Designing a minibinder against a Bacillales quinol monooxygenase

The target is a quinol monooxygenase from Bacillales, possibly one domain of the full protein. The site combines a helical stretch with a neighboring strand.

Target sequence: MEKFGIYGKLIAKEGEREQLEAILLEAAESLQNHDDCELYLVSVAPEDSNAVYVYEVWSSENAHQASLSLKSTQTLIQRAKPILAGMERISTLVPRGGKGI

The starting minibinder, 84 residues long: SKKERFERNFPWFMDFADSLIDAIENGEEAEEMSDEDKKDMYEFLLILAKSQYDKAIEVGADEEYKEKLRELIRYAERKIEELQ

Computed backbone of the complex, before any changes:
């Protein structure tokens, strides 16, 4: 079964990127023992001041689909909802391997 | 262009929206999701759909895209109302 990679960004309301980053880092920590999530990397870019980038690797596309109902996802949604302005997908990827996974 | 990027990514956004709806309504954990949890997820969908609609206006997207987003917005609003 092919691994599923998704790279995107969540866009915070003006002045809220730091809080959104913290929320996403806490979501990443809550996935620490969730074997189907192989990577959950939270990043920021200097040129994109309201965005927090996330690169995720899941054991399958079905595992990623199932993640939408996880308690950690529900918590992320509840906390992000008041400060979120949008979301964009950058790319969907088929991970072939690499250091760190 | 911005319009071309929007149109290229639009099918993914609609697929994501459908996946989120499926997770709320038919997911393995749906039986354990409270009405308040479901409402939170539909509200999240609504925020994303409105953001996409605003982007569609900004980039001058064709009417077809805007109509699909209005339908999604109406769907999310109805579900939220049902869960009050």
């Amino acid at each position: 079964m092919e691994k599923f990679g998704i790279y995107g960004k969540l866009i915070a309301k003006e002045g809220e990127r730091e809080q959104l980053e913290a929320i996403l880092l806490e979501a990443a920590e809550s996935l620490q023992n969730h074997d189907d999530c192989e990577l959950y990397l939270v990043s920021v870019a200097p040129e994109d001041s309201n965005a927090v980038y996330v690169y995720e690797v899941w054991s399958s596309e079905n595992a990623h689909q199932a993640s939408l109902s996880l308690k950690s996802t529900q918590t992320l949604i509840q906390r992000a909802k008041p400060i979120l302005a949008g979301m964009e997908r950058i790319s969907t990827l088929v991970p072939r391997g690499g250091k760190g996974i | 262009s911005k319009k071309e990027r929007f149109e290229r990514n639009f099918p993914w956004f609609m697929d994501f929206a459908d996946s989120l709806i499926d997770a709320i309504e038919n997911g393995e954990e749906a039986e354990e999701m409270s009405d308040e949890d479901k409402k939170d997820m539909y509200e999240f969908l609504l925020i994303l759909a409105k953001s996409q609609y605003d982007k569609a206006i900004e980039v001058g997207a064709d009417e077809e895209y805007k109509e699909k987003l209005r339908e999604l917005i109406r769907y999310a609003e109805r579900k939220i109302e049902e869960l009050q």

The helical side of the site runs from target Gln65 to Lys81, and the strand from target Ala85 to Thr92. All structures and binding effects here are computed, not measured. Each candidate edits the binder's running best, and its edits carry forward only if it becomes the new running best.

1. Phe16Leu + Ser51Met changes a ring lying against target Leu68 and Met87, and a serine hydrogen-bonded to the target's Ala85 backbone. Predicted binding suffers. Leu16 hardly reaches its partners, while Met51 trades the bond for packing along target Leu84 to Gly86. Either loss could be responsible.

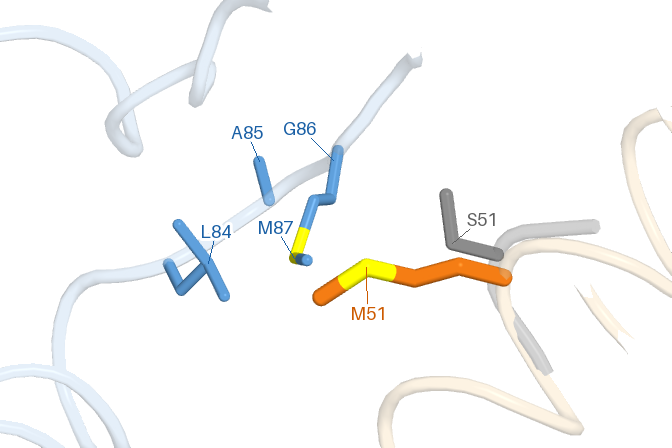
Ser51Met, with the old side chain in gray, the new one in orange and target Leu84 to Met87 in blue. In every panel, a dashed line is a polar contact in that particular model; some don't hold up in repeat predictions, and the text doesn't count them.

2. Met33Ser + Asp40Leu + Leu48Met alters a contact with target Gln74, a salt bridge to target Lys81 and packing against target Gly86 and Met87. The modelled interface is far worse than the running best's. Ser33 hydrogen-bonds to Gln74 and Met48 keeps both partners, so suspicion falls on Leu40, which touches Lys81 but cannot balance its charge.

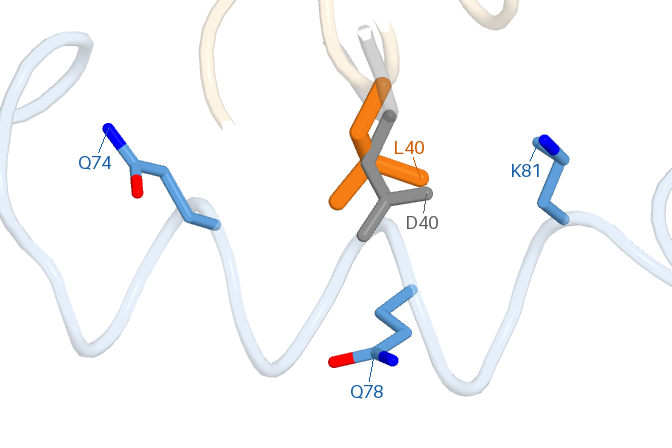
Asp40Leu beside target Gln74, Gln78 and Lys81.

3. Glu43Trp replaces the binder's other salt bridge partner for target Lys81. The variant shows a large predicted affinity loss. Trp43 rests against target Lys81 and Leu84, and contacts shift elsewhere, bringing binder Asp15 near the like-charged target Glu61. Bulk seems a poor substitute for charge here.

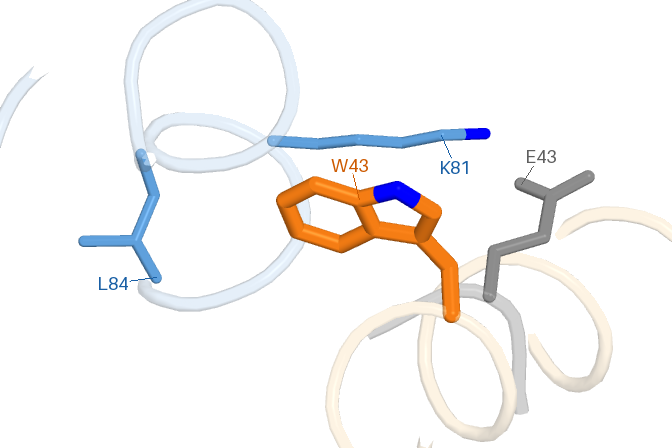
Glu43Trp beside target Lys81 and Leu84.

4. Met33Phe edits a loop residue that leans on target Gln74. Binding is predicted to improve, making this the running best. Phe33 reaches target Ser69 too, and binder Asp37 and Met41 settle against Gln74. The rigid ring may help seat the loop.

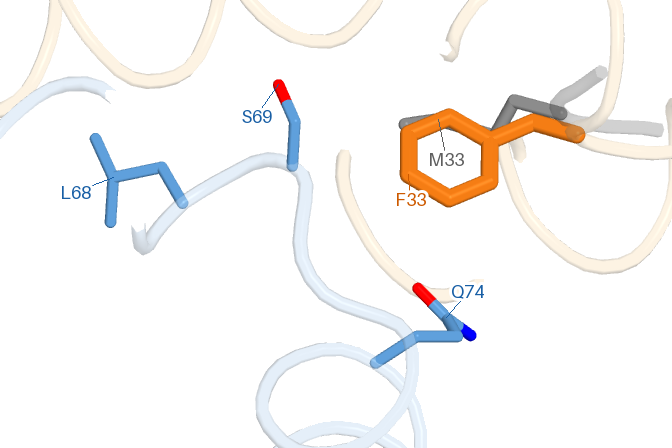
Met33Phe near target Leu68, Ser69 and Gln74.

5. Trp12Leu + Asp37Thr + Ile57Val changes residues touching target Arg89 and Gln74, plus one with no lasting target contact. The modelled interface is better, and all three edits join the running best. Leu12 meets target Arg89 and Ser91, Thr37 keeps Gln74, and binder Phe13 and Phe16 gain target Met87 and Arg89 respectively. The smaller leucine may let those rings settle in, though no edit is isolated.

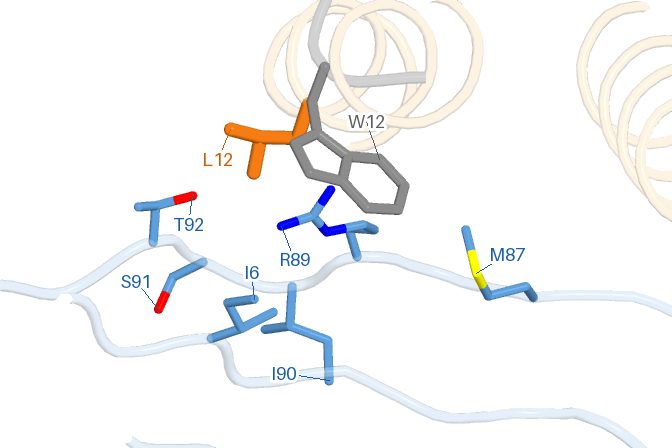
Trp12Leu near target Ile6, Met87, Arg89 and Ser91.

6. Leu12Lys + Ser19Asp + Phe44Asp puts charges where the binder meets target Arg89 and Ser91, hydrogen-bonds to target Gln65, and covers target Ile77, Lys81 and Leu84. Predicted affinity falls steeply. No reliable pose emerges, so contacts cannot explain it, but burying charge against hydrophobic residues is a plausible cost.

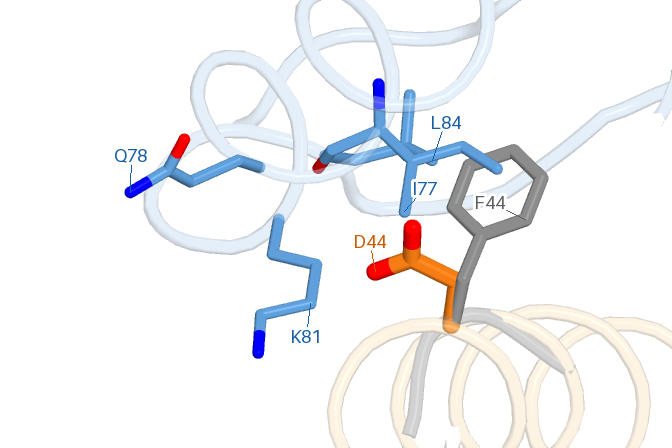
Phe44Asp laid onto the earlier design's pose, near target Ile77, Lys81 and Leu84.

7. Asn9Tyr + Phe33Leu + Leu48Tyr alters a faint contact with target Arg89 and Ile90, the loop's hold on target Ser69 and Gln74, and packing against target Gly86 and Met87. Predicted binding suffers badly. Tyr9 finds no stable partner, Leu33 only grazes Gln74, and Tyr48 keeps just Met87. Binder Ser51 also loses its hydrogen bond, suggesting a poorer fit on both sides of the site.

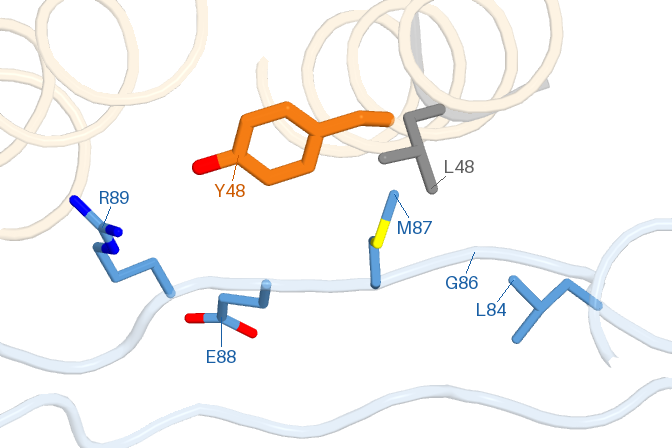
Leu48Tyr beside target Leu84, Gly86 and Met87.

8. Ala23Leu enlarges a residue that skims target Gln65, Leu68 and Ser69. The computed interface is far worse than the running best's. Leu23 presses against Leu68 and Ser69 with nothing lost elsewhere, so the contacts leave this unexplained. Space may simply be tight.

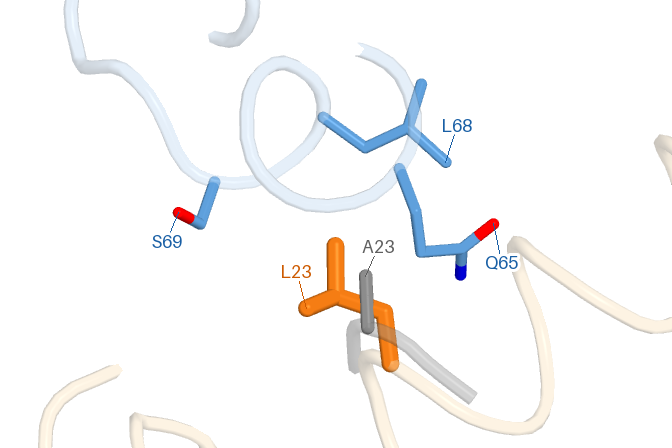
Ala23Leu facing target Gln65, Leu68 and Ser69.

9. Gln52His swaps a residue in slight contact with target Met87. Predicted affinity is about level. His52 is equally peripheral, which probably explains the tolerance.

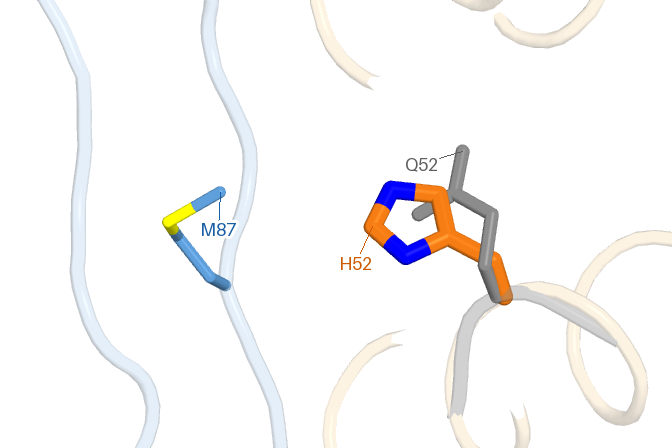
Gln52His beside target Met87.

10. Met41Ala trims a side chain that brushes target Leu68 and Ile77. Predicted binding is essentially unaffected. Ala41 lightly touches target Gln74 and Ile77, and the methionine apparently contributes little.

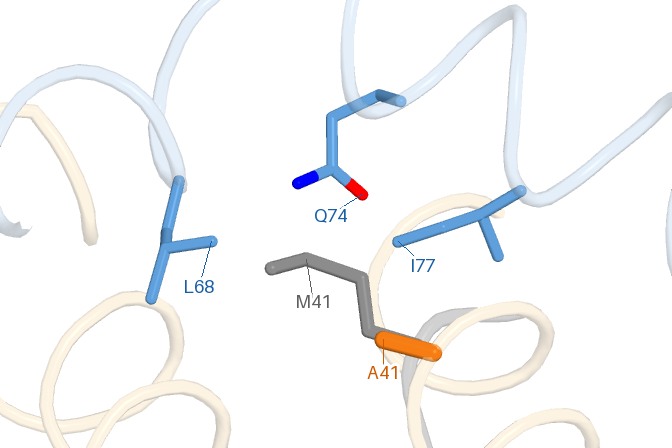
Met41Ala near target Leu68, Gln74 and Ile77.

11. Leu12Val + Glu29Asp + Ile47Val shortens residues resting on target Arg89 and Ser91, Ser69, and Lys81, respectively. The modelled interface falls far below the running best's. Val12 keeps only Arg89, and the other two make just glancing contacts. Several small losses of reach probably add up.

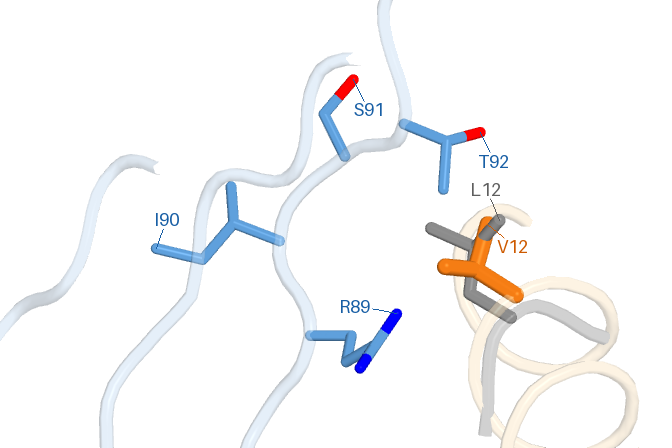
Leu12Val along target Arg89 to Thr92.

12. Leu12Trp + Glu29Gln + Met41Ile changes the contacts with target Arg89, Ser91 and Ser69 again, along with a light touch on target Leu68 and Ile77. The predicted affinity loss is large. Trp12 reaches target Ile6, Met87 and Arg89, and Ile41 meets Ile77, but Gln29 slips from Ser69. Binder Phe13 and Phe16 lose their gains from candidate 5, suggesting that tryptophan competes for their space.

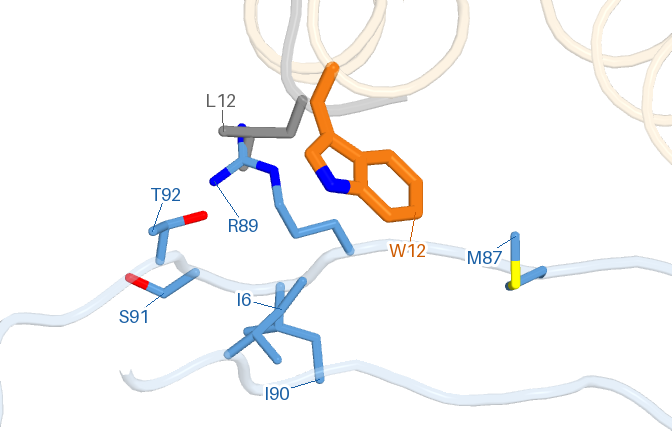
Leu12Trp near target Ile6, Met87 and Arg89.

13. Ala23Tyr + Leu48Tyr places rings where the binder skims target Gln65, Leu68 and Ser69 and covers target Gly86 and Met87. Predicted binding suffers heavily. Tyr23 hydrogen-bonds to target Gln74 and the Leu68 backbone, yet Tyr48 loses Gly86, and binder Phe13 and Phe16 leave Met87. The added bulk may displace more useful packing than it supplies.

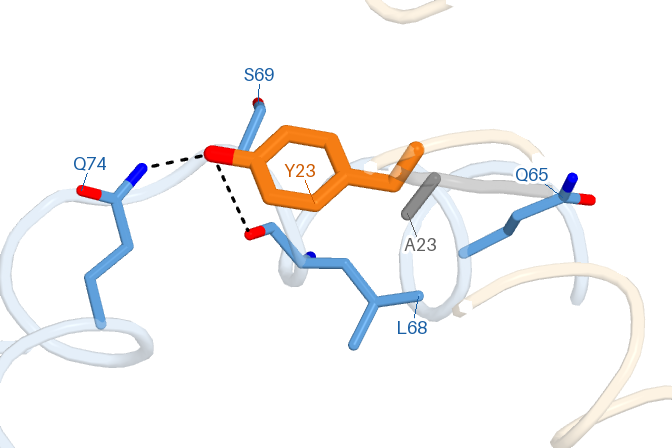
Ala23Tyr near target Leu68, Ser69 and Gln74.

14. Asn9Glu + Ser19Gln edits a loose neighbor of target Arg89 and Ile90 and a hydrogen-bond partner of target Gln65. The computed interface roughly equals the running best's. Gln19 keeps a backbone bond with Gln65 and adds a bond to Arg89. Target Glu88 pairs with binder Lys55 but also sits near the like-charged binder Glu9, so gains and costs may cancel.

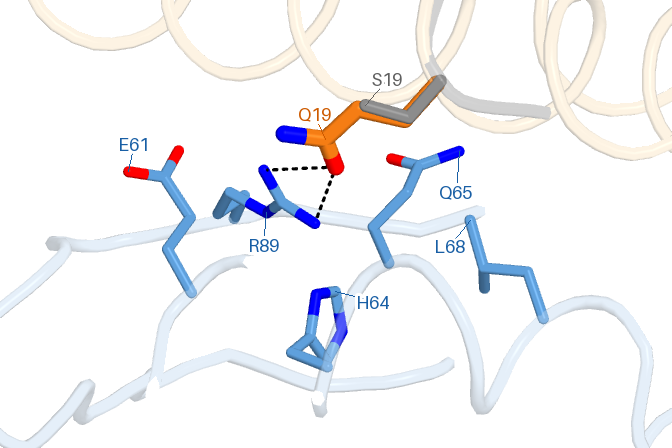
Ser19Gln near target Gln65, Leu68 and Arg89.

15. Glu28Pro changes a loop residue with no consistent target contact. Predicted affinity stays about the same. Pro28 merely brushes target Ser69, and the loop seems to tolerate its stiffness.

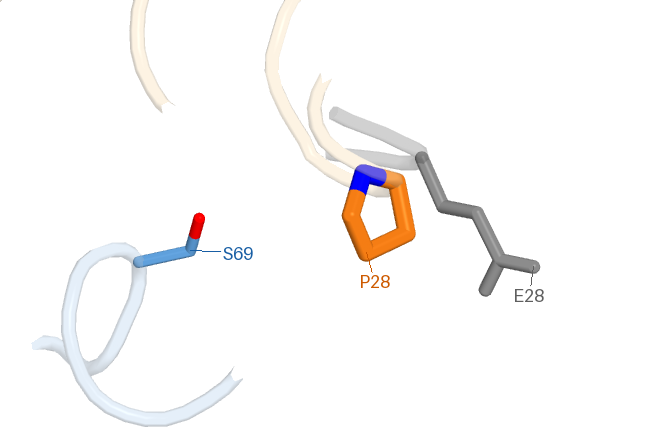
Glu28Pro beside target Ser69.

16. Asn9Arg + Met41Tyr replaces two loosely engaged residues, one near target Arg89 and Ile90, the other near target Leu68 and Ile77. Predicted binding improves, giving a new running best. Arg9 forms a salt bridge with target Glu88 and lies against Ile90. Tyr41 hydrogen-bonds to the Leu68 backbone and covers target Gln74 and Ile77, while binder Gln52 gains a bond to the target's Met87 backbone. Either edit, or both, could supply the gain.

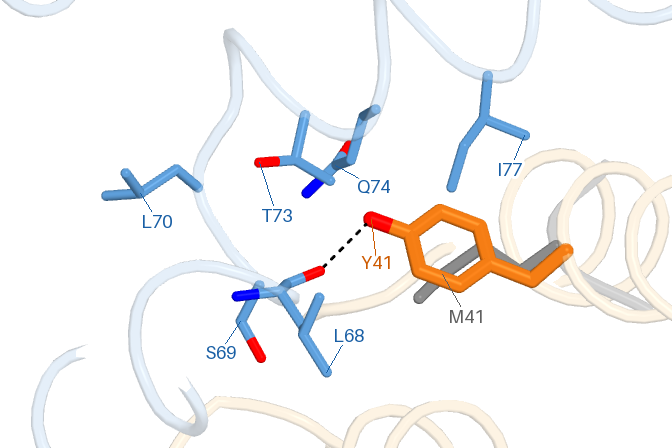
Met41Tyr near target Leu68, Gln74 and Ile77.

17. Phe33Met restores the original residue where the ring now touches target Ser69. The modelled interface is about as good as the running best's. Met33 reaches both Ser69 and target Gln74, so phenylalanine's earlier advantage may depend on its surroundings.

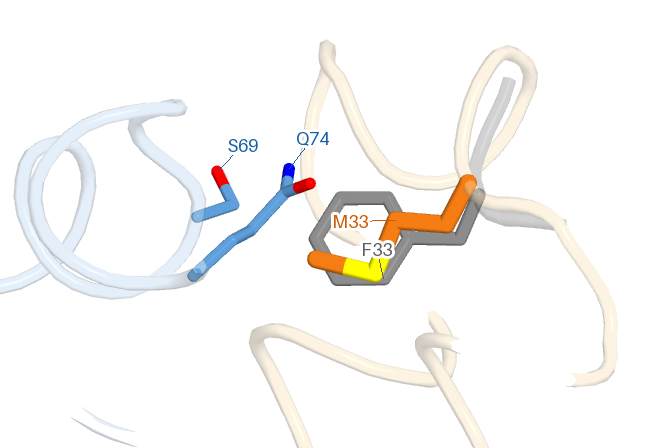
Phe33Met beside target Ser69 and Gln74.

18. Leu48Gly + Glu77Lys removes a side chain covering target Gly86 and Met87 and reverses a charge with no regular target partner. Predicted affinity is roughly unchanged. Gly48 scarcely meets Met87 and binder Ser51 loses its bond, but binder Phe44 and Ile47 pick up nearby packing, which may compensate.

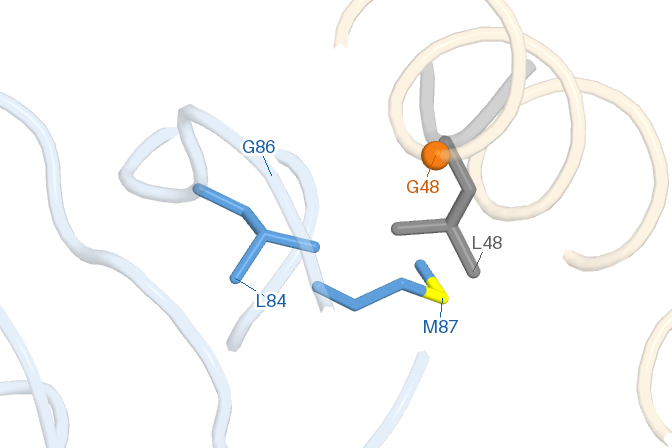
Leu48Gly beside target Leu84, Gly86 and Met87.

19. Leu12Tyr + Ile47Trp enlarges one residue lying on target Arg89 and Ser91 and another on target Lys81. Predicted binding suffers greatly. Both rings spread along the target's strand, but binder Phe13, Glu43 and Leu48 lose packing, so the rings probably disturb the surrounding fit.

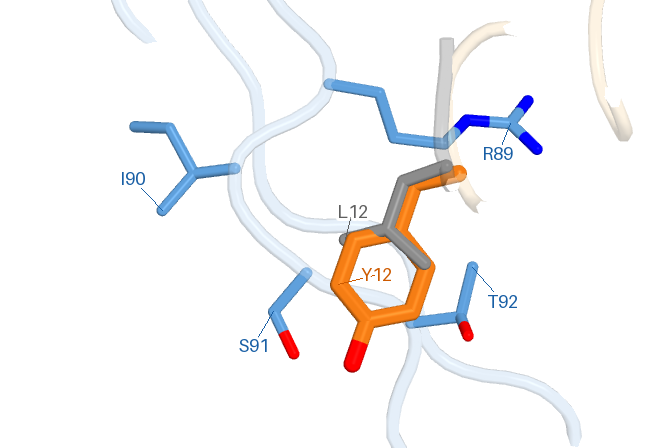
Leu12Tyr along target Arg89 to Thr92.

The overall best is candidate 16, carrying Asn9Arg + Trp12Leu + Met33Phe + Asp37Thr + Met41Tyr + Ile57Val. Its interface is confidently modelled, and it is predicted to bind far better than the starting design.

Final sequence: SKKERFERRFPLFMDFADSLIDAIENGEEAEEFSDETKKDYYEFLLILAKSQYDKAVEVGADEEYKEKLRELIRYAERKIEELQ

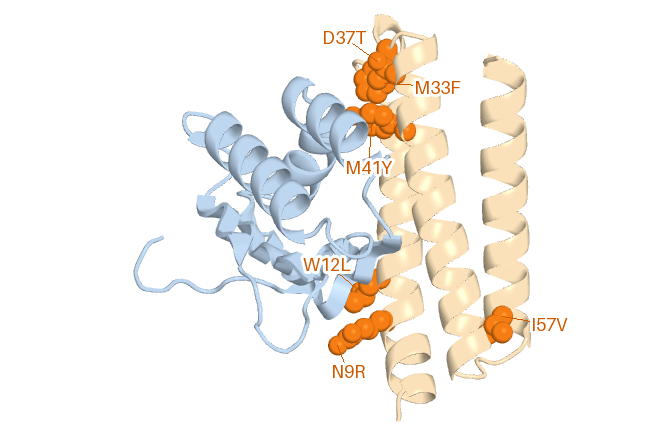
The final complex, with the target in pale blue, the binder in pale orange and side chains that differ from the start as orange spheres.

Along the target's strand, the predictions favor a medium-sized hydrophobic residue such as binder Leu12, leaving room for binder Phe13 and Phe16 on target Met87. Binder Arg9 complements target Glu88, while the binder's polar Ser51 and Gln52 bond to the strand's backbone.

On the helical side, they favor acids at binder positions 40 and 43 for target Lys81, with hydrophobic binder Phe44 and Ile47 alongside. The preferred binder also has a hydrogen-bonding residue at 19, a small one at 23, phenylalanine or methionine at 33, and tyrosine at 41 to reach the target's Leu68 backbone.

The clearest things to avoid are bulk at binder position 23 and trading binder Glu43 for a large ring. Less certainly, because those edits come in groups, the predictions disfavor aromatic side chains at binder positions 12, 47 and 48, and a charge at 44.